Minibinder design against a bacterial M23 family metallopeptidase

The binder covers a surface of this M23 family metallopeptidase that combines a loop rich in arginine and glutamate, a phenylalanine on another loop, and a helix carrying tryptophan and amide side chains.

Target sequence: MLTMGQYGALLARLNGVTGRGDTEITLLPGMAFLAREKWWVRGEERRRPHEGVDLVCWTDDSGQRHFFGAGIRVPCLISGEIVAICTDFLGKSVFVRGADTSRDGLVAVHAHIMPQVRLGDQVVLGEEVGSIAEAHGPVPAHLHLSLLRCNPAWPWAAMDWQFLNGCDLQLFLNPFA

Starting binder, 72 residues: MSKATKILLSDIDFALDHGASPKQIYEMTLKFIKKNGADKDEVFKNVIEHLEGMSGYISEEFLEEVKEYMSQ

The binder's first helix meets target Arg47, Phe89, Trp161 and Asn165, while a later binder loop runs along target Glu44 to Arg47. All structures and outcomes here are computed, and none is measured. Each mutant is built on the current lead, initially the starting binder, and every substitution is in the binder.

1. Phe14 to Tyr and Met54 to Phe change a first-helix ring resting on target Trp161 and Asn165 and a loop residue grazing target Arg47. Against the current lead, the pair is predicted to lose heavily on binding. No reliable pose emerges. The added hydroxyl or the bulkier loop residue may crowd the interface, but their effects cannot be separated.

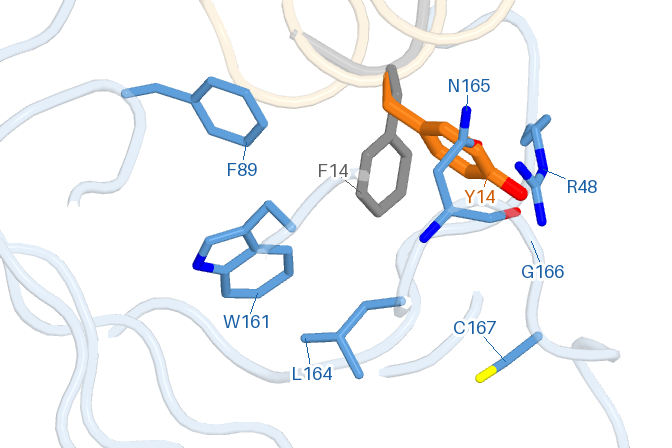
Phe14 to Tyr, laid onto the lead's pose near target Phe89, Trp161 and Asn165, with the old side chain gray, the new one orange and target residues blue. Dashes in these pictures mark polar contacts in a single prediction; the description keeps to bonds found in a majority of the models.

2. Phe14 to Leu puts a branched aliphatic group in place of the ring against target Trp161 and Asn165. Taken alone, this mutant is expected to bind less tightly than the current lead. Its placement is uncertain, but leucine probably cannot reproduce the broad, flat contact of a phenyl ring.

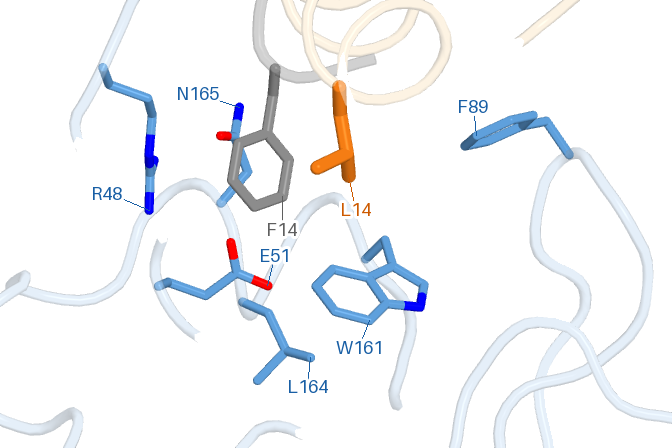
Phe14 to Leu, with target Phe89, Trp161 and Asn165.

3. Asp11 to Asn and Leu16 to Ile both lie in the first helix. Asp11 touches target Gln162 and hydrogen-bonds to target Asn165, while Leu16 brushes target Lys38 and Trp40. Swapping in the pair gives a stronger predicted binder, which becomes the current lead. The contacts stay the same, so they do not explain the gain.

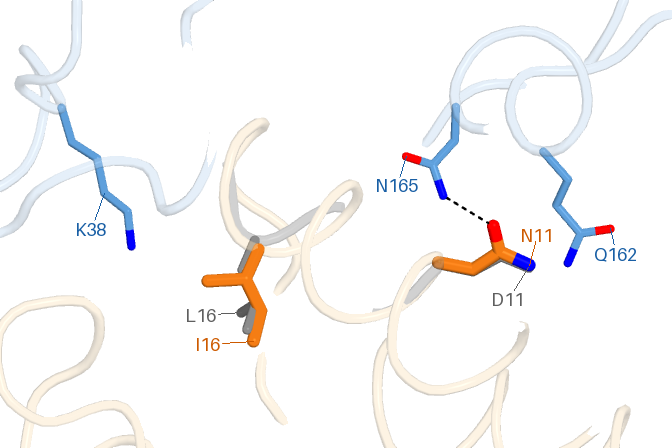
Asp11 to Asn and Leu16 to Ile, with target Lys38, Gln162 and Asn165.

4. Gln24 to Gly removes a second-helix side chain that hydrogen-bonds to the backbone of target Phe89, and His50 to Glu changes a third-helix residue just reaching target Arg47. Compared with the current lead, they produce about equivalent modelled binding and are not kept. Gly24 makes no lasting contact, while binder Glu50 forms a salt bridge with target Arg47 and binder Met54 settles against that arginine. Gains and losses may cancel.

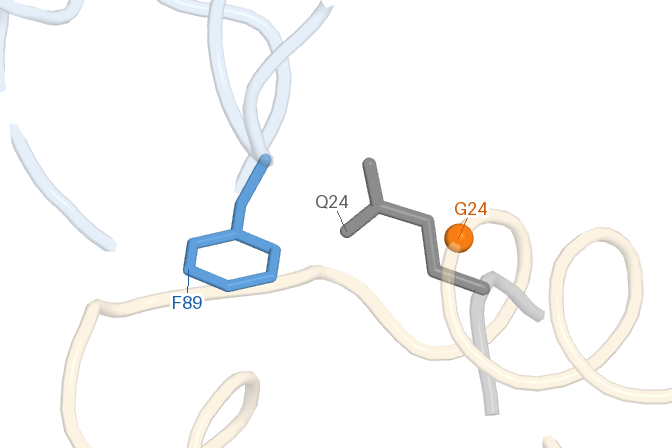
Gln24 to Gly, with target Phe89.

5. Phe14 to Leu is made again, now alongside Asn11 and Ile16, replacing the ring on target Trp161 and Asn165. Following this substitution, the binder is predicted to bind far more weakly. It has no dependable pose, which again suggests that a smaller hydrophobic group cannot stand in for the ring.

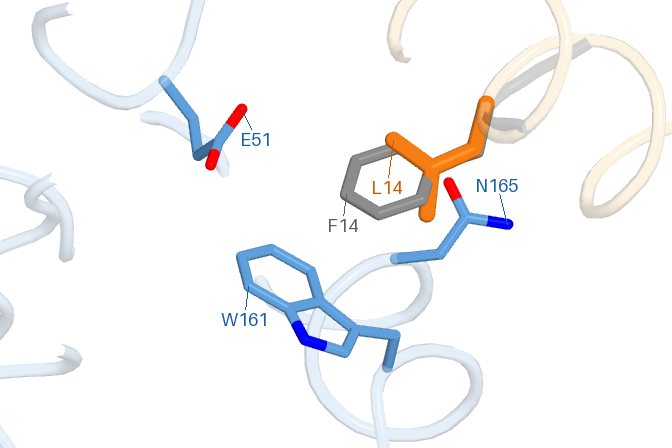
Phe14 to Leu, laid onto the lead's pose near target Glu51, Trp161 and Asn165.

6. Lys3 to Ala, Gln24 to Lys and Lys40 to Gln span the first three helices. Of the old residues, only Gln24 steadily contacts the target, at the Phe89 backbone. Against the current lead, the mutant likely loses by a wide margin in computed binding. It cannot be placed with confidence, and the contacts do not reveal which substitution is responsible.

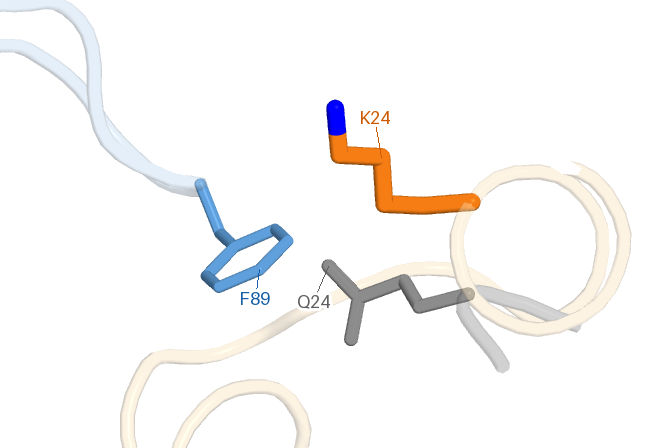
Gln24 to Lys, with target Phe89.

7. Tyr57 to His changes a loop residue that lies against target Glu45, Arg46 and Arg47 and bonds through its backbone to target Lys38. On its own, it is expected to bind more tightly than the current lead, and is carried forward. His57 gives up the Arg46 contact, keeps the others and adds a hydrogen bond to the target Glu45 backbone. Binder Ala20 and Gln24 now rest on target Phe89, and binder Met54 on target Arg47. The smaller polar ring may let the binder seat more closely.

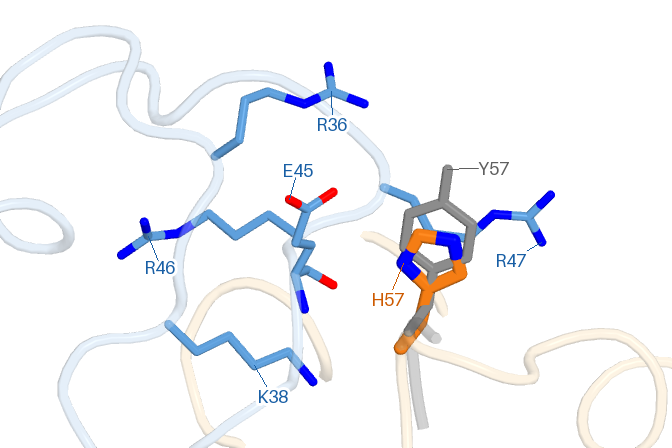
Tyr57 to His, with target Lys38, Glu45, Arg46 and Arg47.

8. Ser10 to Asp, Asp13 to Tyr and Gly56 to Ser come together. In the first helix, Ser10 hydrogen-bonds to target Asn165 and Asp13 forms a salt bridge with target Arg47, while loop residue Gly56 pairs backbone to backbone with target Glu45. Swapping these in leaves a far weaker predicted binder, with no trustworthy pose. Losing the salt bridge or glycine's conformational freedom could each contribute.

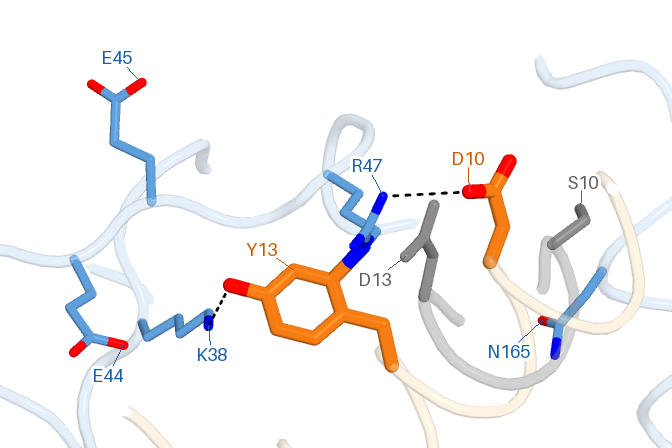
Asp13 to Tyr and Ser10 to Asp, with target Glu45, Arg47 and Asn165.

9. Gln24 to Lys alone replaces a side chain that touches target Phe89 and bonds to its backbone. Compared with the current lead, it produces tighter modelled binding and is kept. Lys24 loses the hydrogen bond but still lies against Phe89. Binder Ile7 gains contact with target Gln162, and binder Phe14 with target Phe89 and Leu164, while binder Ala20 leaves Phe89. Better seating of the first helix may explain the gain. Mutant 6 therefore probably reflects its other substitutions or its Tyr57 background.

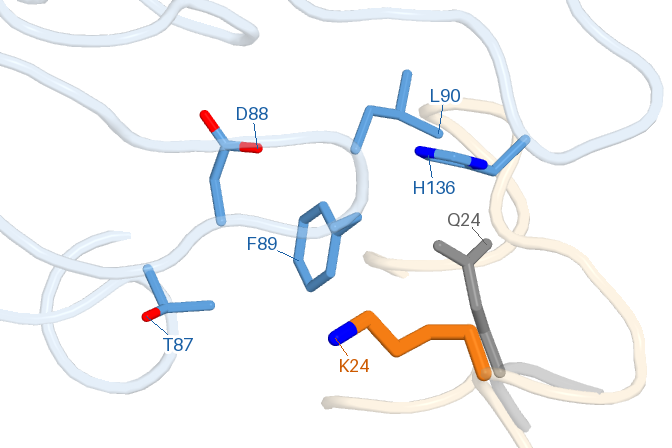
Gln24 to Lys, with target Asp88, Phe89 and Leu90.

10. Asn11 to Ser, Phe14 to Leu and His57 to Phe alter, respectively, hydrogen bonds to target Gln162 and Asn165, packing around target Phe89 and Trp161, and a bond to the target Glu45 backbone. Following these substitutions, computed binding is much weaker. No clear pose results. Leu14 is a plausible cause given its earlier showings, though the others may add to it.

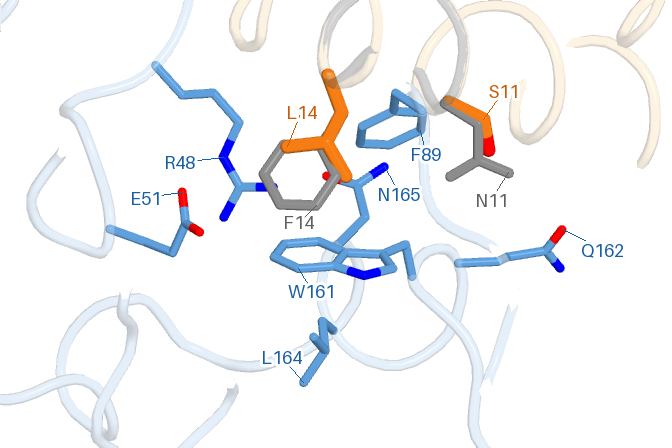
Phe14 to Leu and Asn11 to Ser, laid onto the lead's pose near target Trp161, Gln162 and Asn165.

11. Phe14 to Met, Ala15 to Val and Lys24 to Arg all change residues touching target Phe89. Against the current lead, this mutant is predicted to lose badly on binding. Its position is unresolved. Flexible methionine may replace the ring poorly, and valine may crowd Phe89 or destabilize the first helix.

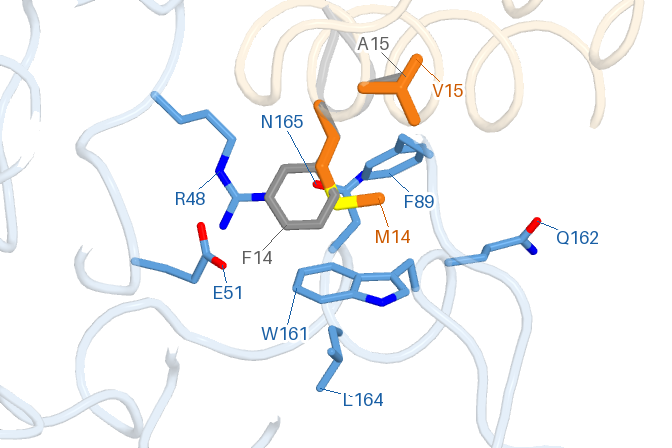
Phe14 to Met and Ala15 to Val, laid onto the lead's pose near target Phe89, Trp161 and Leu164.

12. Ile16 to Val trims a residue skimming target Lys38 and Trp40. Asp17 to Lys replaces a first-helix carboxylate that lies against target Arg46 and Arg47 and bonds to the backbone of target Arg47 and Arg48. This mutant is expected to bind far less tightly than the current lead. It finds no reliable pose, possibly because lysine cannot accept those hydrogen bonds and brings positive charge to an arginine-rich loop.

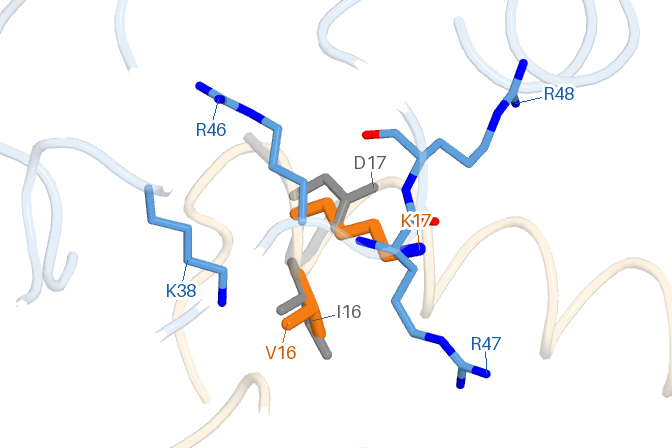
Asp17 to Lys and Ile16 to Val, laid onto the lead's pose near target Lys38, Arg46, Arg47 and Arg48.

13. Ser21 to Pro changes a loop residue lightly touching target His136, Gly137 and Pro138. It comes with Gly53 to Gln and Met70 to Phe, at third- and fourth-helix positions without steady target contact. Swapping in all three gives a stronger predicted binder, which becomes the current lead. Pro21 only grazes target Phe89, Leu90, His136 and Gly137, and the other two remain off the interface. The contacts explain little, although a stiffer loop or steadier helices could help.

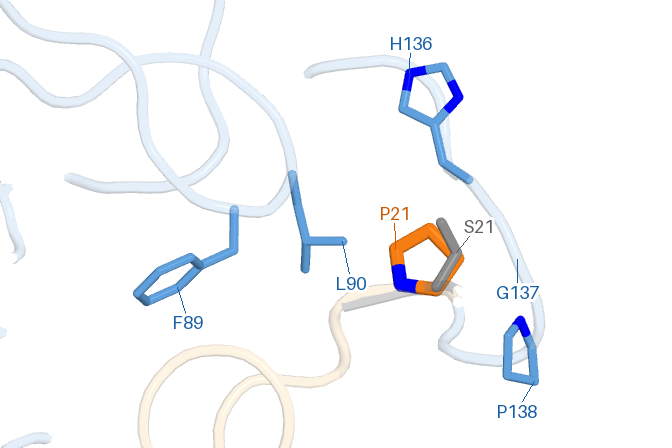
Ser21 to Pro, with target Phe89, Leu90, His136 and Gly137.

14. Ser10 to Asp and Asp17 to Glu change the residues hydrogen-bonded to target Asn165 and to the backbone of the target's arginine-rich loop. Compared with the current lead, they produce much looser modelled binding, with no settled pose. Glutamate keeps the charge but may be too long for the backbone bonds. Asp10, shared with mutant 8, could equally be responsible.

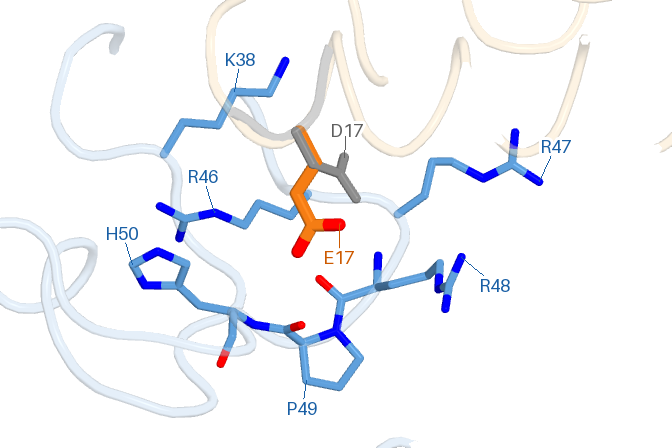
Asp17 to Glu, laid onto the lead's pose near target Arg46, Arg47 and Arg48.

15. Asp13 to Tyr and Ala15 to Met replace the salt-bridge partner of target Arg47 and a methyl group against target Phe89. Following these substitutions, the binder is predicted to bind far more weakly. It cannot be reliably positioned. Lost charge pairing and crowding at Phe89 are both plausible reasons.

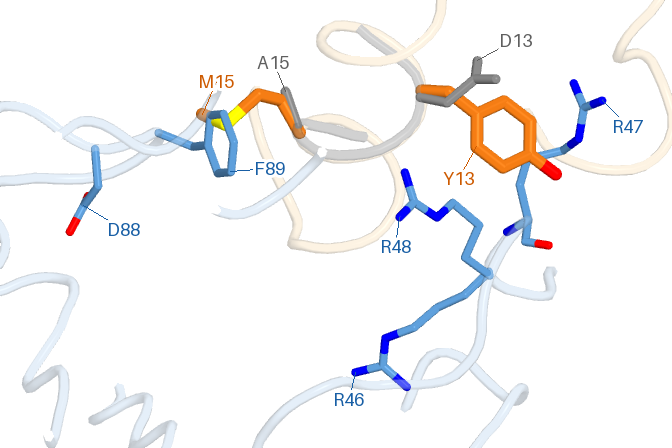
Asp13 to Tyr and Ala15 to Met, laid onto the lead's pose near target Arg47 and Phe89.

16. Phe44 to Tyr, His57 to Phe and Ile58 to Tyr change a third-helix residue off the interface, the ring bonded to the target Glu45 backbone, and a loop neighbour brushing target Glu44. Against the current lead, the mutant likely loses heavily in computed binding. Phe57 keeps the backbone bond to target Lys38 and lies on target Glu45, Arg46 and Arg47, as tyrosine does, without histidine's hydrogen bond. That loss may matter, although the new tyrosines, whose target contacts are unchanged, could disturb the fold.

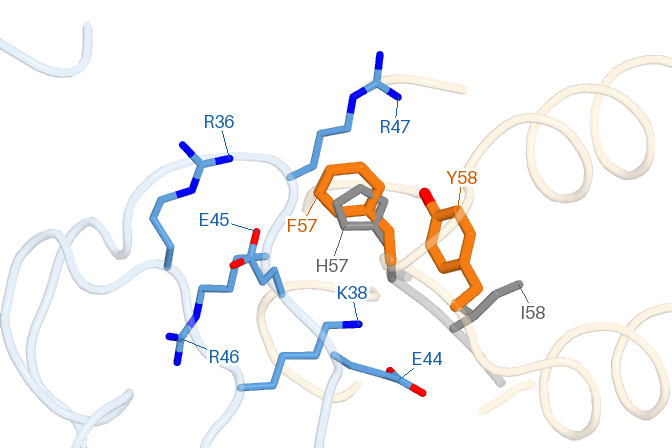
His57 to Phe and Ile58 to Tyr, with target Lys38, Glu44, Glu45 and Arg47.

17. Pro21 to Asn replaces the loop residue grazing target Phe89, Leu90, His136 and Gly137. Taken alone, this mutant is expected to bind much less tightly than the current lead. Asn21 has no persistent contact, and binder Phe14 loses its packing against target Leu164. Proline may hold the loop in a shape that helps position the first helix.

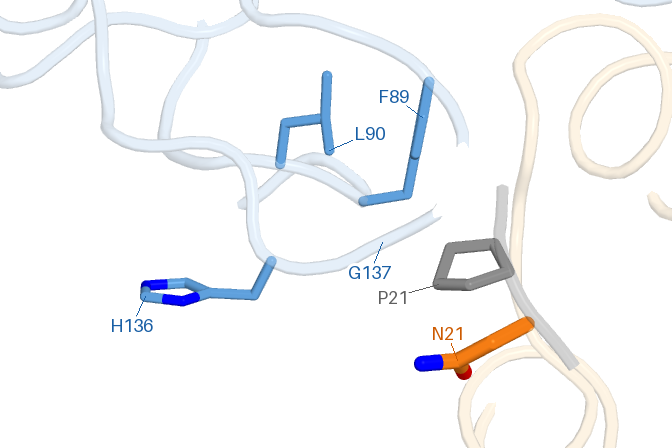
Pro21 to Asn, with target Phe89, Leu90, His136 and Gly137.

18. Phe14 to Glu and Pro21 to Ser change the ring nestled among target Glu51, Phe89, Trp161, Leu164 and Asn165 and the proline near target His136. Swapping them in leaves a far weaker predicted binder, lacking a credible pose. A carboxylate probably suits this largely hydrophobic site poorly, especially beside Glu51, and serine may loosen the loop.

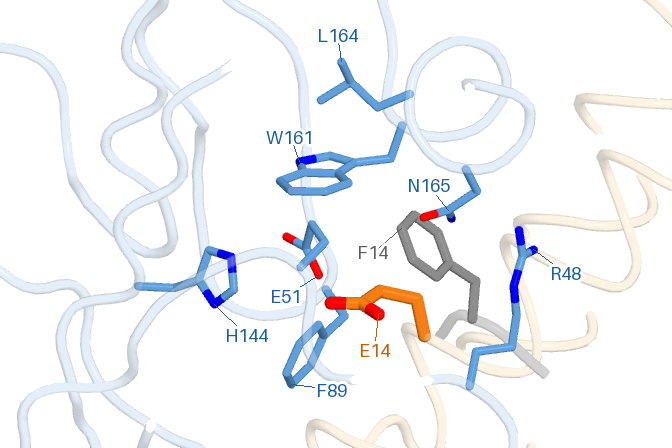
Phe14 to Glu, with target Glu51, Phe89, Trp161 and Leu164.

The best design overall is mutant 13, which is predicted to bind far better than the starting binder. It carries Asp11 to Asn, Leu16 to Ile, Ser21 to Pro, Gln24 to Lys, Gly53 to Gln, Tyr57 to His and Met70 to Phe.

Final sequence: MSKATKILLSNIDFAIDHGAPPKKIYEMTLKFIKKNGADKDEVFKNVIEHLEQMSGHISEEFLEEVKEYFSQ

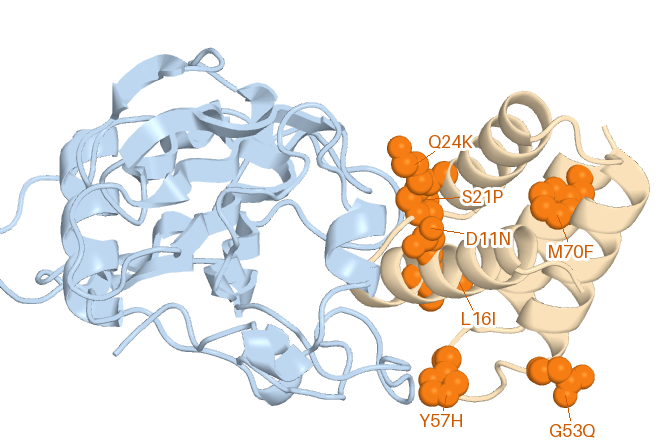
The whole final complex, with the target pale blue, the binder pale orange and side chains that differ from the start as orange spheres.

For this target, the predictions favor a binder whose first helix sets Phe14 among target Phe89, Trp161 and Leu164. The same helix offers short acidic side chains to the target's arginine-rich loop, with Asp13 pairing with target Arg47 and Asp17 accepting backbone hydrogen bonds. Neutral polar Ser10 and Asn11 meet target Asn165, and small Ala15 fits against target Phe89. Of these positions, only 14 is tested alone, so the other preferences are less certain.

Beyond that helix, single substitutions favor histidine at binder position 57, where it bonds to the target Glu45 backbone, lysine at 24 against target Phe89, and proline over asparagine at 21. The predictions argue against replacing Phe14 and, from combined substitutions only, against an acid at 10, tyrosine at 13, more bulk at 15, a longer or positive side chain at 17, and phenylalanine at 57.